# Shaping a minibinder for a carboxymuconolactone decarboxylase-like protein

The target is a bacterial protein containing a carboxymuconolactone decarboxylase-like domain. Its site is mostly helical, mixing hydrophobic patches with charged side chains. The binder has 70 residues and presents two helices joined by a loop. All structures and binding effects here are computed predictions, not experimental measurements.

Target sequence: MDEEKKLELARRITDALPAPEEIRDDWGKMIVDTVLPLGVWSREGLSARDRSLITIAALTALYRPNELKLHMARGLDNGLSRSEISEVVIHMAIYGGFPVAVEGMHIAKQVFDEQS

Starting binder: HERRLTAEEAEREIDEAAEEILEEFVEELEELKREAGGDPDKVPPDAASLAFQEALFKVDDAEAEILRRI

Structure prediction before any mutation:
């Protein structure tokens, strides 16, 4: 994708999701690059499996239940076990707090029940 | 029936799929803005986040499917 097209898409994105004017174009381009294969998820430094592990931890601690459900399901597809996902939620009880970990366990159960 | 791809052909197909998915994502954000009465400050952050996550999944799935054909 050429830079002119990227900037056009970046501006359309930040028309709907505003950002401070001084960073708007760079921020919109970062969003575009994240969807493209050159973004974060495609980088070689961590596997998709390990990236799912980190994402589940962050979404548990930040209390993002809708995104957490999607990423727990993706984590299983990326090679995480049910046990590994459960252990991440347990770990976040210490660093994110028990209320977010309780919700994380509820979502894990939903995801695992739907897998079968 | 899918034919085998060279690595260069696969890269091109992945780029084309990602560009299409990205356009769809941007169009979804624009629809969310229209549903918010044209006011971007009223676009629900959860809806925008879910649209973004769906775009990421679609690109990952398209890449995996295309790479199987190398």
């Amino acid at each position: 994708m050429d830079e002119e097209k990227k900037l056009e898409l970046a501006r359309r994105i930040t028309d709907a999701l505003p950002a401070p004017e001084e960073i708007r174009d760079d921020w919109g381009k970062m969003i575009v690059d994240t969807v493209l294969p050159l973004g974060v998820w495609s980088r070689e430094g961590l596997s998709a499996r390990d990236r799912s592990l980190i994402t589940i931890a962050a979404l548990t601690a930040l209390y993002r239940p809708n995104e957490l459900k999607l990423h727990m399901a993706r984590g299983l597809d990326n090679g995480l076990s049910r046990s590994e996902i459960s252990e991440v939620v347990i770990h976040m009880a210490i660093y994110g707090g028990f209320p977010v970990a309780v919700e994380g366990m509820h979502i894990a159960k939903q995801v695992f029940d739907e897998q079968s | 029936h899918e034919r085998r791809l060279t690595a260069e052909e696969a890269e091109r197909e992945i780029d084309e799929a990602a560009e299409e998915i990205l356009e769809e994502f941007v169009e979804e954000l624009e629809e969310l803005k229209r549903e918010a009465g044209g006011d971007p400050d009223k676009v629900p952050p959860d809806a925008a986040s879910l649209a973004f996550q769906e775009a990421l999944f679609k690109v990952d799935d398209a890449e995996a499917e295309i790479l199987r054909r190398i």

Each round mutates the baseline, the best design so far. Target residues are marked as such; all others are the binder's.

## Contacts along both helices

Round 1. Ile14 touches target Pro37, Glu23 pairs with target Lys5 and Arg12, Leu50 meets target Asn66 and Leu70, and Asp61 pairs with target Arg74. Do Ile14Arg, Glu23Tyr, Leu50Asn and Asp61Trp render the binder less effective?

Prediction: Yes, less effective. Arg14 retains its contact and Tyr23 finds target Leu9, but positions 50 and 61 disengage. Lost salt bridges and packing probably share the blame.

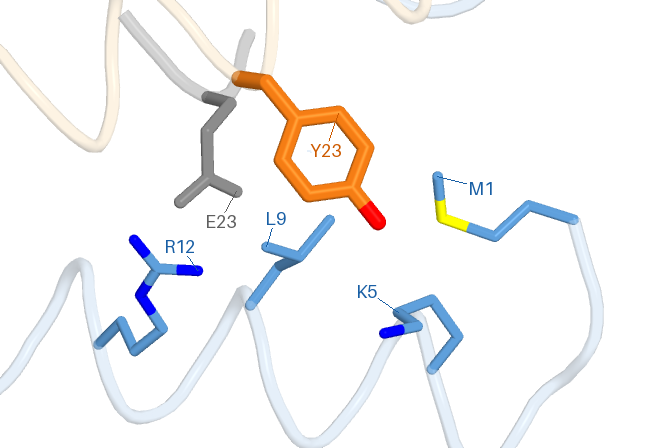
Glu23Tyr (old side chain gray, new orange) with target Lys5, Leu9 and Arg12 (blue). Here and below, any dashes link polar atoms that lie close in one sampled model; the text follows the consensus of the predictions, so the two can differ.

Round 2. Leu50 rests against target Asn66 and Leu70. Is the Leu50Phe variant a tighter or looser binder than the baseline?

Prediction: Looser. Phe50 finds no lasting partner, and Ser49 loses its hydrogen bond to target Glu67. The ring may fit poorly here.

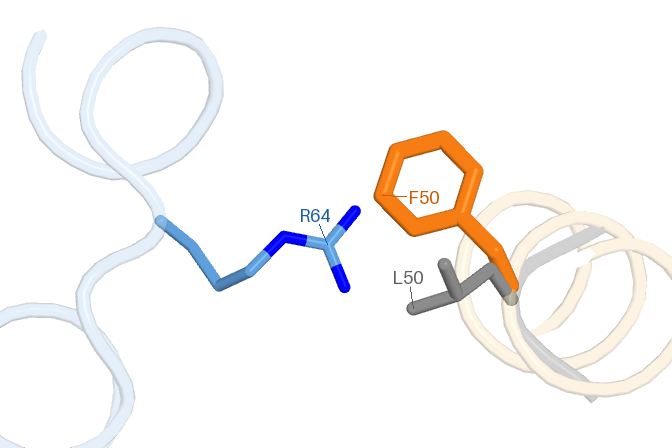
Leu50Phe with target Arg64, the old binder overlaid on the new pose.

Round 3. Glu19 hydrogen-bonds to the backbone of target Met1 and Gln53 to target His71, while Val59 grazes target Val35. Could Glu19Leu, Gln53His and Val59Ile cost some grip?

Prediction: Yes, the grip loosens. Leu19 loses the backbone bond, His53 keeps its hydrogen bond, and Ile59 packs against target Val35. The contacts single out no cause.

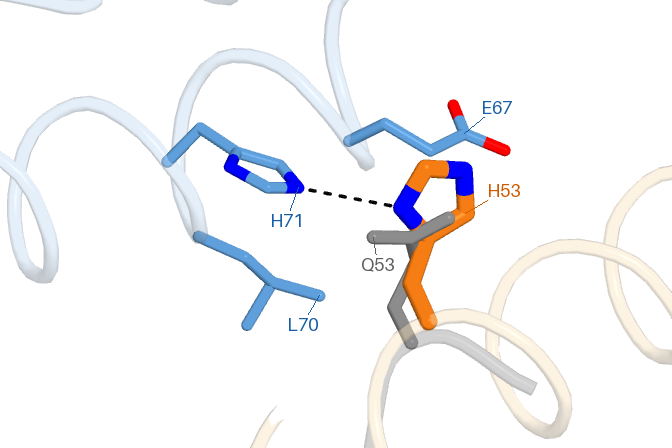
Gln53His with target Glu67, Leu70 and His71.

Round 4. Glu19 and Lys33 hydrogen-bond to the target backbone at Met1 and Asp15; Phe57 covers target Leu70, His71 and Arg74. Would a variant with Glu19Trp, Lys33Arg and Phe57Met outcompete the baseline?

Prediction: No, plausibly it would lose. Trp19 spreads onto target Lys5, Lys6 and Leu9, and Met57 keeps the same neighbors. Both backbone bonds disappear, perhaps outweighing the added packing.

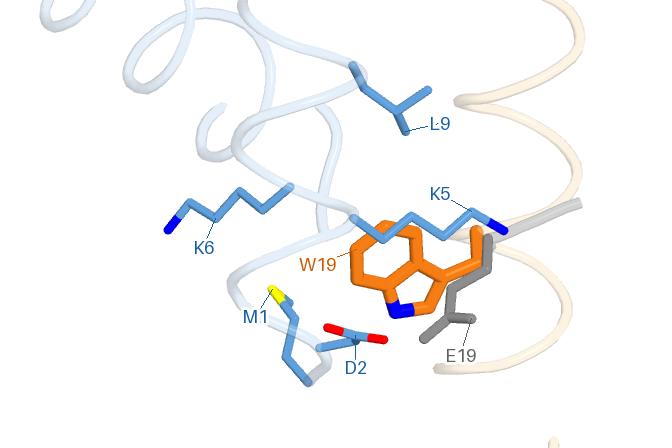
Glu19Trp with target Met1, Lys5, Lys6 and Leu9.

## The patches at target Leu70 and Val35

Round 5. Leu50 contacts target Asn66 and Leu70. What would you expect Leu50Ile to do to binding?

Prediction: Probably strengthen it. Ile50 keeps both partners, and Ser49 now packs against target Glu67. Branching nearer the backbone may suit this surface. Leu50Ile joins the baseline.

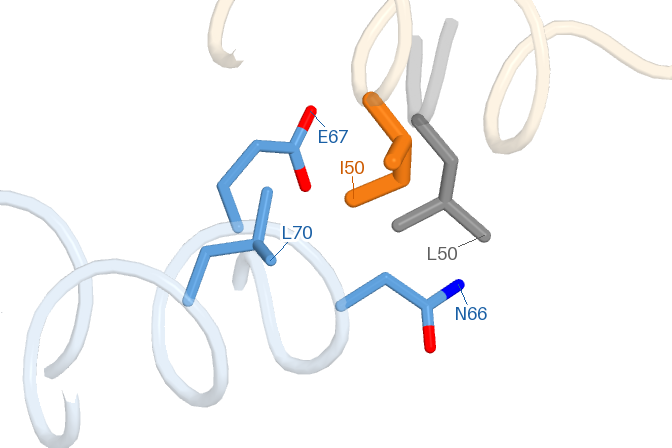
Leu50Ile with target Asn66, Glu67 and Leu70.

Round 6. Phe52 lies across target Ile31, Thr34 and Val35. Does Phe52Leu make the binder less effective?

Prediction: Yes, less effective. Leu52 only brushes target Val35, and Ile50 loses its packing. In this background, leucine seems too small to fill the space.

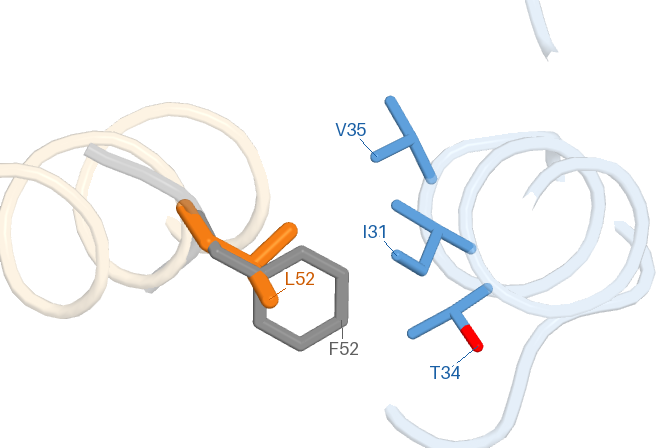
Phe52Leu with target Ile31, Thr34 and Val35.

Round 7. Glu19 touches target Met1, Ile50 meets target Asn66 and Leu70, and Ala55 skims target Val35. Do Glu19Val, Ile50Asn and Ala55Phe give a tighter or looser binder?

Prediction: Much looser. The binder cannot be placed reliably, so contacts offer no explanation.

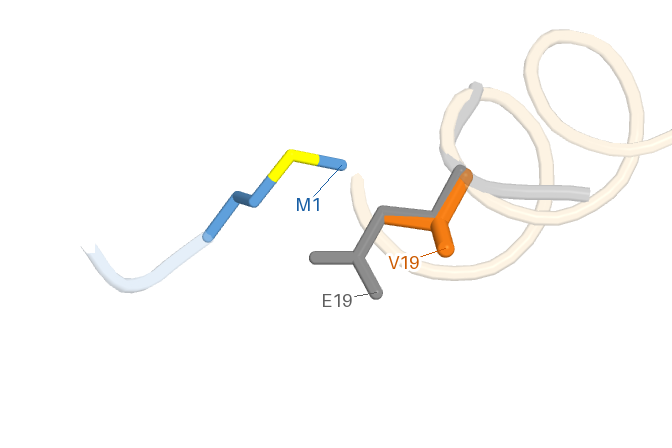
Glu19Val with target Met1, the variant overlaid on the earlier pose.

## The loop and its flanking helices

Round 8. Pro40 sits on target Ala16 and Pro18, Asp41 grazes that target proline, and Asp61 pairs with target Arg74. Could Pro40Val, Asp41Glu and Asp61Asn cost some grip?

Prediction: Yes, the grip loosens sharply. Val40 adds target Leu17, Glu41 stays peripheral, and Asn61 trades the salt bridge for contact with target Glu67 and Leu70. Losing both that charge and proline's rigidity may matter.

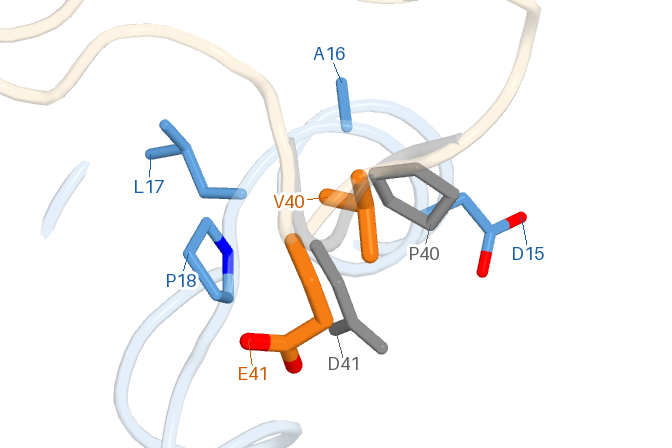
Pro40Val and Asp41Glu with target Ala16, Leu17 and Pro18, the old binder overlaid on the new pose.

Round 9. Glu23 pairs with target Lys5 and Arg12, Phe25 contacts target Ile31 and Val35, and Asp46 hydrogen-bonds to target Asn66. Would a variant with Glu23Val, Phe25Met and Asp46Glu outcompete the baseline?

Prediction: No, plausibly it would lose badly. Val23 meets target Leu9, Met25 touches target Ile13 and Val35, and Glu46 merely leans on target Asn66. Packing apparently cannot replace the polar links.

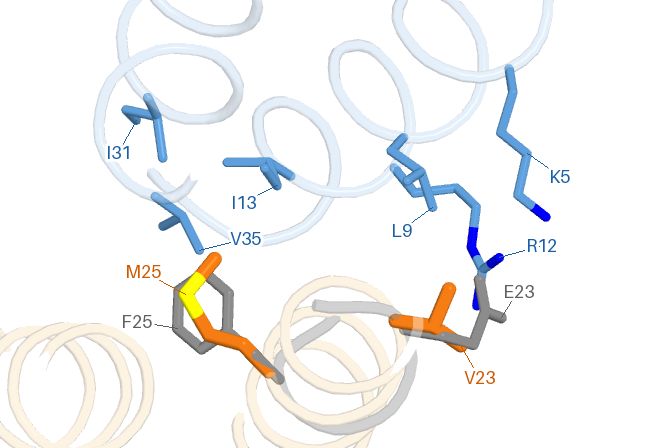
Phe25Met and Glu23Val with target Lys5, Arg12, Ile13 and Val35.

Round 10. Val59 rests on target Pro37. What would you expect Val59Thr to do to binding?

Prediction: Probably weaken it. Thr59 hydrogen-bonds to the backbone of target Val35, but Ile50 and Phe57 leave target Leu70. In this background, the bond may come at packing's expense.

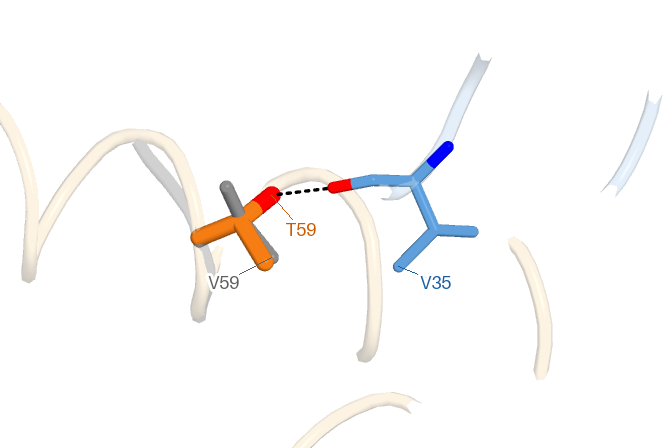
Val59Thr with target Val35, the old binder overlaid on the new pose.

Round 11. Val26 nestles among target Leu9, Arg12 and Ile13; Leu29 meets target Ile13 and Leu17. Asp41 and Glu63 graze target Pro18 and Ser42, respectively. Do Val26Glu, Leu29Met, Asp41Thr and Glu63Leu render the binder less effective?

Prediction: Yes, far less effective. Glu26 pairs with target Arg12, Met29 meets target Ala16, Leu63 reaches target Pro37, and Thr41 disengages. The binder shifts, possibly because its first helix loses hydrophobic anchoring.

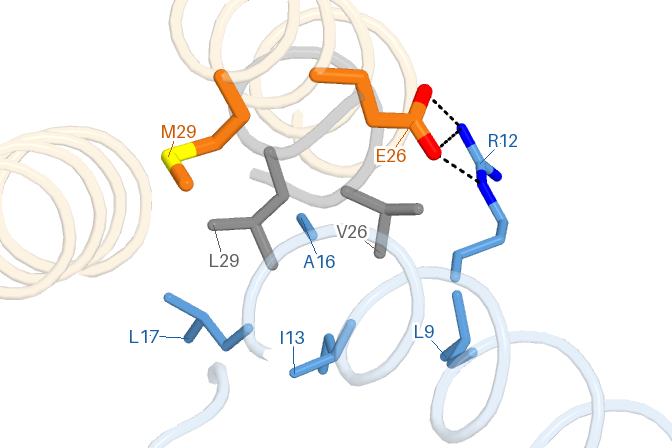
Leu29Met and Val26Glu with target Leu9, Arg12, Ile13 and Leu17.

## Around target His71 and Pro37

Round 12. Gln53 hydrogen-bonds to target His71. Is the Gln53Lys variant a tighter or looser binder?

Prediction: Much looser. Lys53 has no stable partner, and Glu23 loses its salt bridge to target Arg12. A long, positive side chain seems a poor substitute for a neutral amide here.

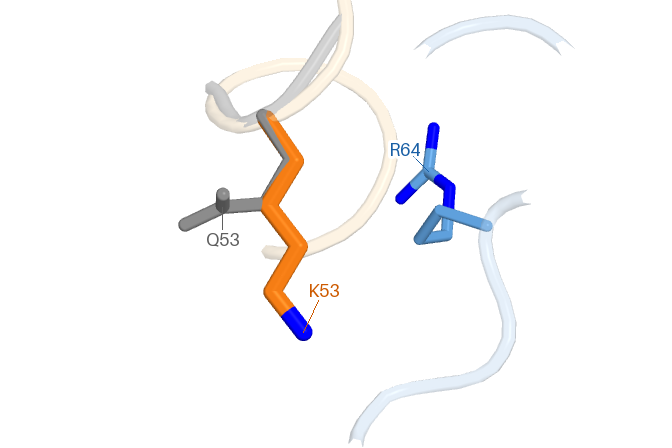
Gln53Lys with target Arg64, the old binder overlaid on the new pose.

Round 13. Val59 touches target Pro37, Asp60 pairs with target Arg74, and Glu63 skims target Ser42. Could Val59Thr, Asp60Ala and Glu63Lys cost some grip?

Prediction: No, the grip tightens. Ala60 gives up the salt bridge, while Thr59 and Lys63 hydrogen-bond to the target backbone at Val35 and Pro37. Since Val59Thr alone is unfavorable, the gain likely needs one or both companions. All three join the baseline.

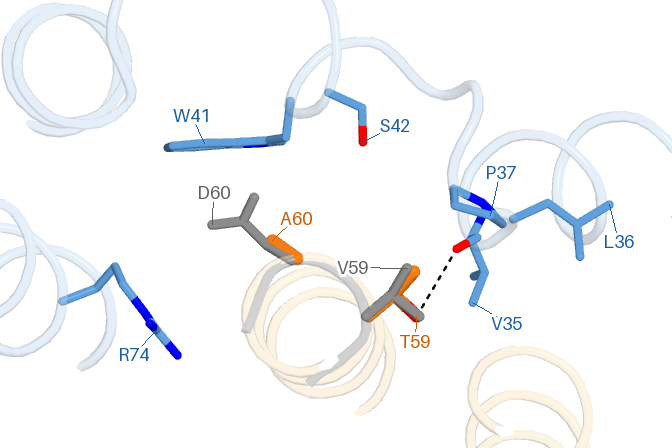
Val59Thr and Asp60Ala with target Val35, Pro37 and Arg74.

Round 14. Ala18 touches target Leu36 and Pro37, and Gln53 hydrogen-bonds to target His71. Phe52 and Leu56 share target Thr34 and Val35, with Phe52 also reaching target Ile31. Would a variant with Ala18Ser, Phe52Leu, Gln53Asn and Leu56Met outcompete the baseline?

Prediction: Yes, plausibly it would. Ser18 retains target Pro37, Asn53 keeps the hydrogen bond, and Met56 and Phe57 reach target Trp41. That packing may offset Leu52's faint contact, though no mutation earns individual credit. All four join the baseline.

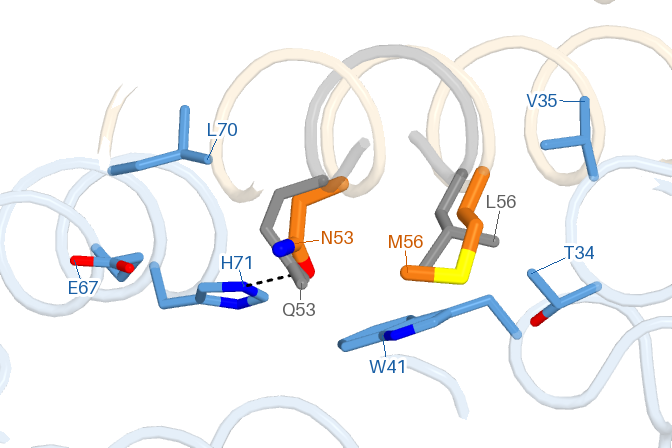
Gln53Asn and Leu56Met with target Thr34, Trp41, Leu70 and His71.

## From target Trp41 to the rim

Round 15. Val26 contacts target Leu9, Arg12 and Ile13, and Asn53 hydrogen-bonds to target His71. Glu54 grazes target Leu70, and Met56 meets target Thr34 and Trp41. What would you expect Val26Ile, Asn53Gln, Glu54Arg and Met56Leu to do to binding?

Prediction: Probably weaken it greatly. Ile26 and Gln53 keep similar partners, and Arg54 finds none. Positions 56 and 57 both lose target Trp41, a plausible contributor.

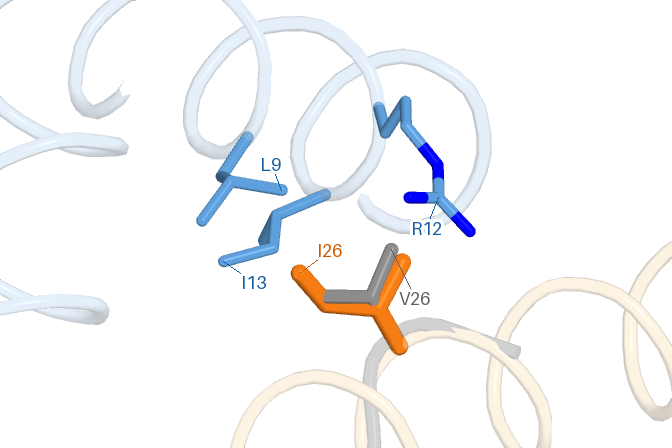
Val26Ile with target Leu9, Arg12 and Ile13.

Round 16. Binder Asp15 skims target Pro37, Glu19 touches target Met1, Ser49 hydrogen-bonds to target Glu67, and Phe57 contacts target Trp41, Leu70, His71 and Arg74. Do Asp15Glu, Glu19Arg, Ser49Asn and Phe57Tyr make the binder less effective?

Prediction: Yes, less effective. Glu15 brushes target Met1, while Arg19 and Asn49 preserve their contacts. Tyr57 hydrogen-bonds to target Asn78 but packs only against target Arg74, whose salt bridge passes from Asp61 to Glu54. Reduced ring packing may explain the loss.

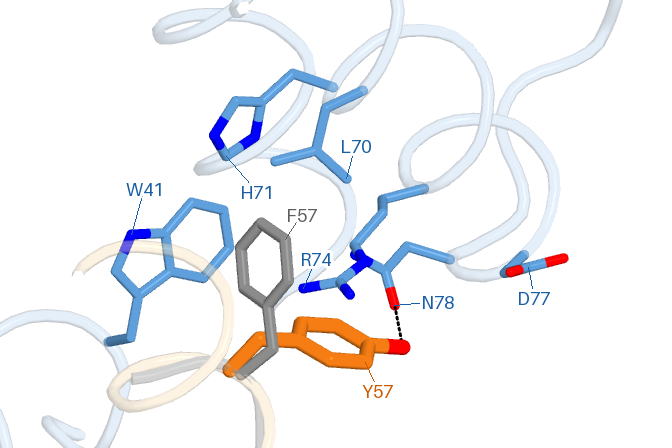
Phe57Tyr with target Trp41, Leu70, Arg74 and Asn78.

Round 17. Lys33 hydrogen-bonds to the backbone of target Asp15. Ala48 touches target Leu17, Glu54 grazes target Leu70, and Ala55 meets target Val35. Do Lys33Asn, Ala48Trp, Glu54Tyr and Ala55Phe give a tighter or looser binder?

Prediction: Much looser. All three rings touch the target, with Trp48 adding target Ala16 and Pro18. However, Asn33 loses the backbone bond and Ile50 its packing, suggesting that the bulk pries neighbors away.

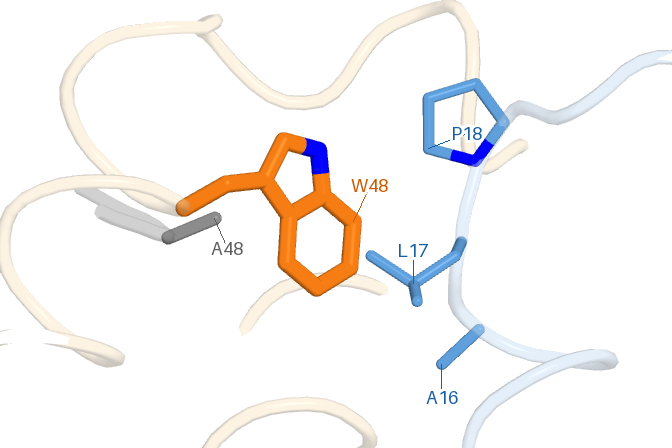
Ala48Trp with target Ala16, Leu17 and Pro18.

## The whole interface

The best design comes from round 14 and is predicted to bind far better than the start. It carries Ala18Ser, Leu50Ile, Phe52Leu, Gln53Asn, Leu56Met, Val59Thr, Asp60Ala and Glu63Lys.

Final binder: HERRLTAEEAEREIDEASEEILEEFVEELEELKREAGGDPDKVPPDAASIALNEAMFKTADAKAEILRRI

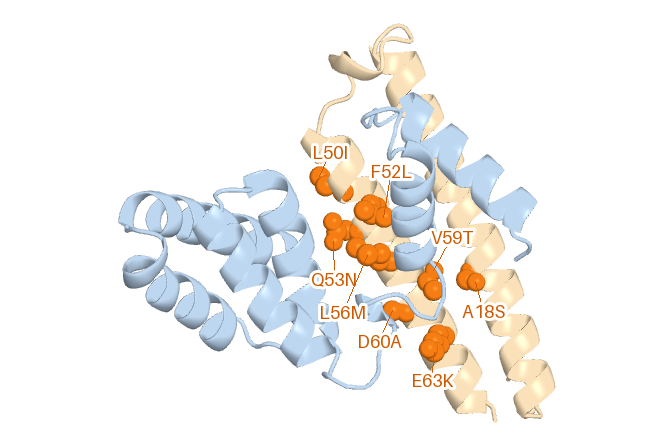
The final complex, with the target pale blue, the binder pale orange and mutated side chains as orange spheres.

On the first helix, the predictions favor hydrophobic side chains at 22, 25, 26 and 29, covering target Leu9, Ile13, Leu17 and Val35. Beside them, glutamates at 23 and 30 pair with basic target residues, and Lys33 reaches the target backbone.

On the second helix, they favor isoleucine at 50, a neutral amide at 53 facing target His71, and Met56 and Phe57 against target Trp41. Asp61 pairs with target Arg74, while Thr59 and Lys63, favored together with Ala60, hydrogen-bond to the target backbone.

They disfavor phenylalanine at 50, lysine at 53, and Phe52Leu or Val59Thr made alone. More tentatively, because these mutations come in groups, they argue against charge at 26, removing the acids at 23 and 61, replacing Pro40, and bulky rings at 48 and 55.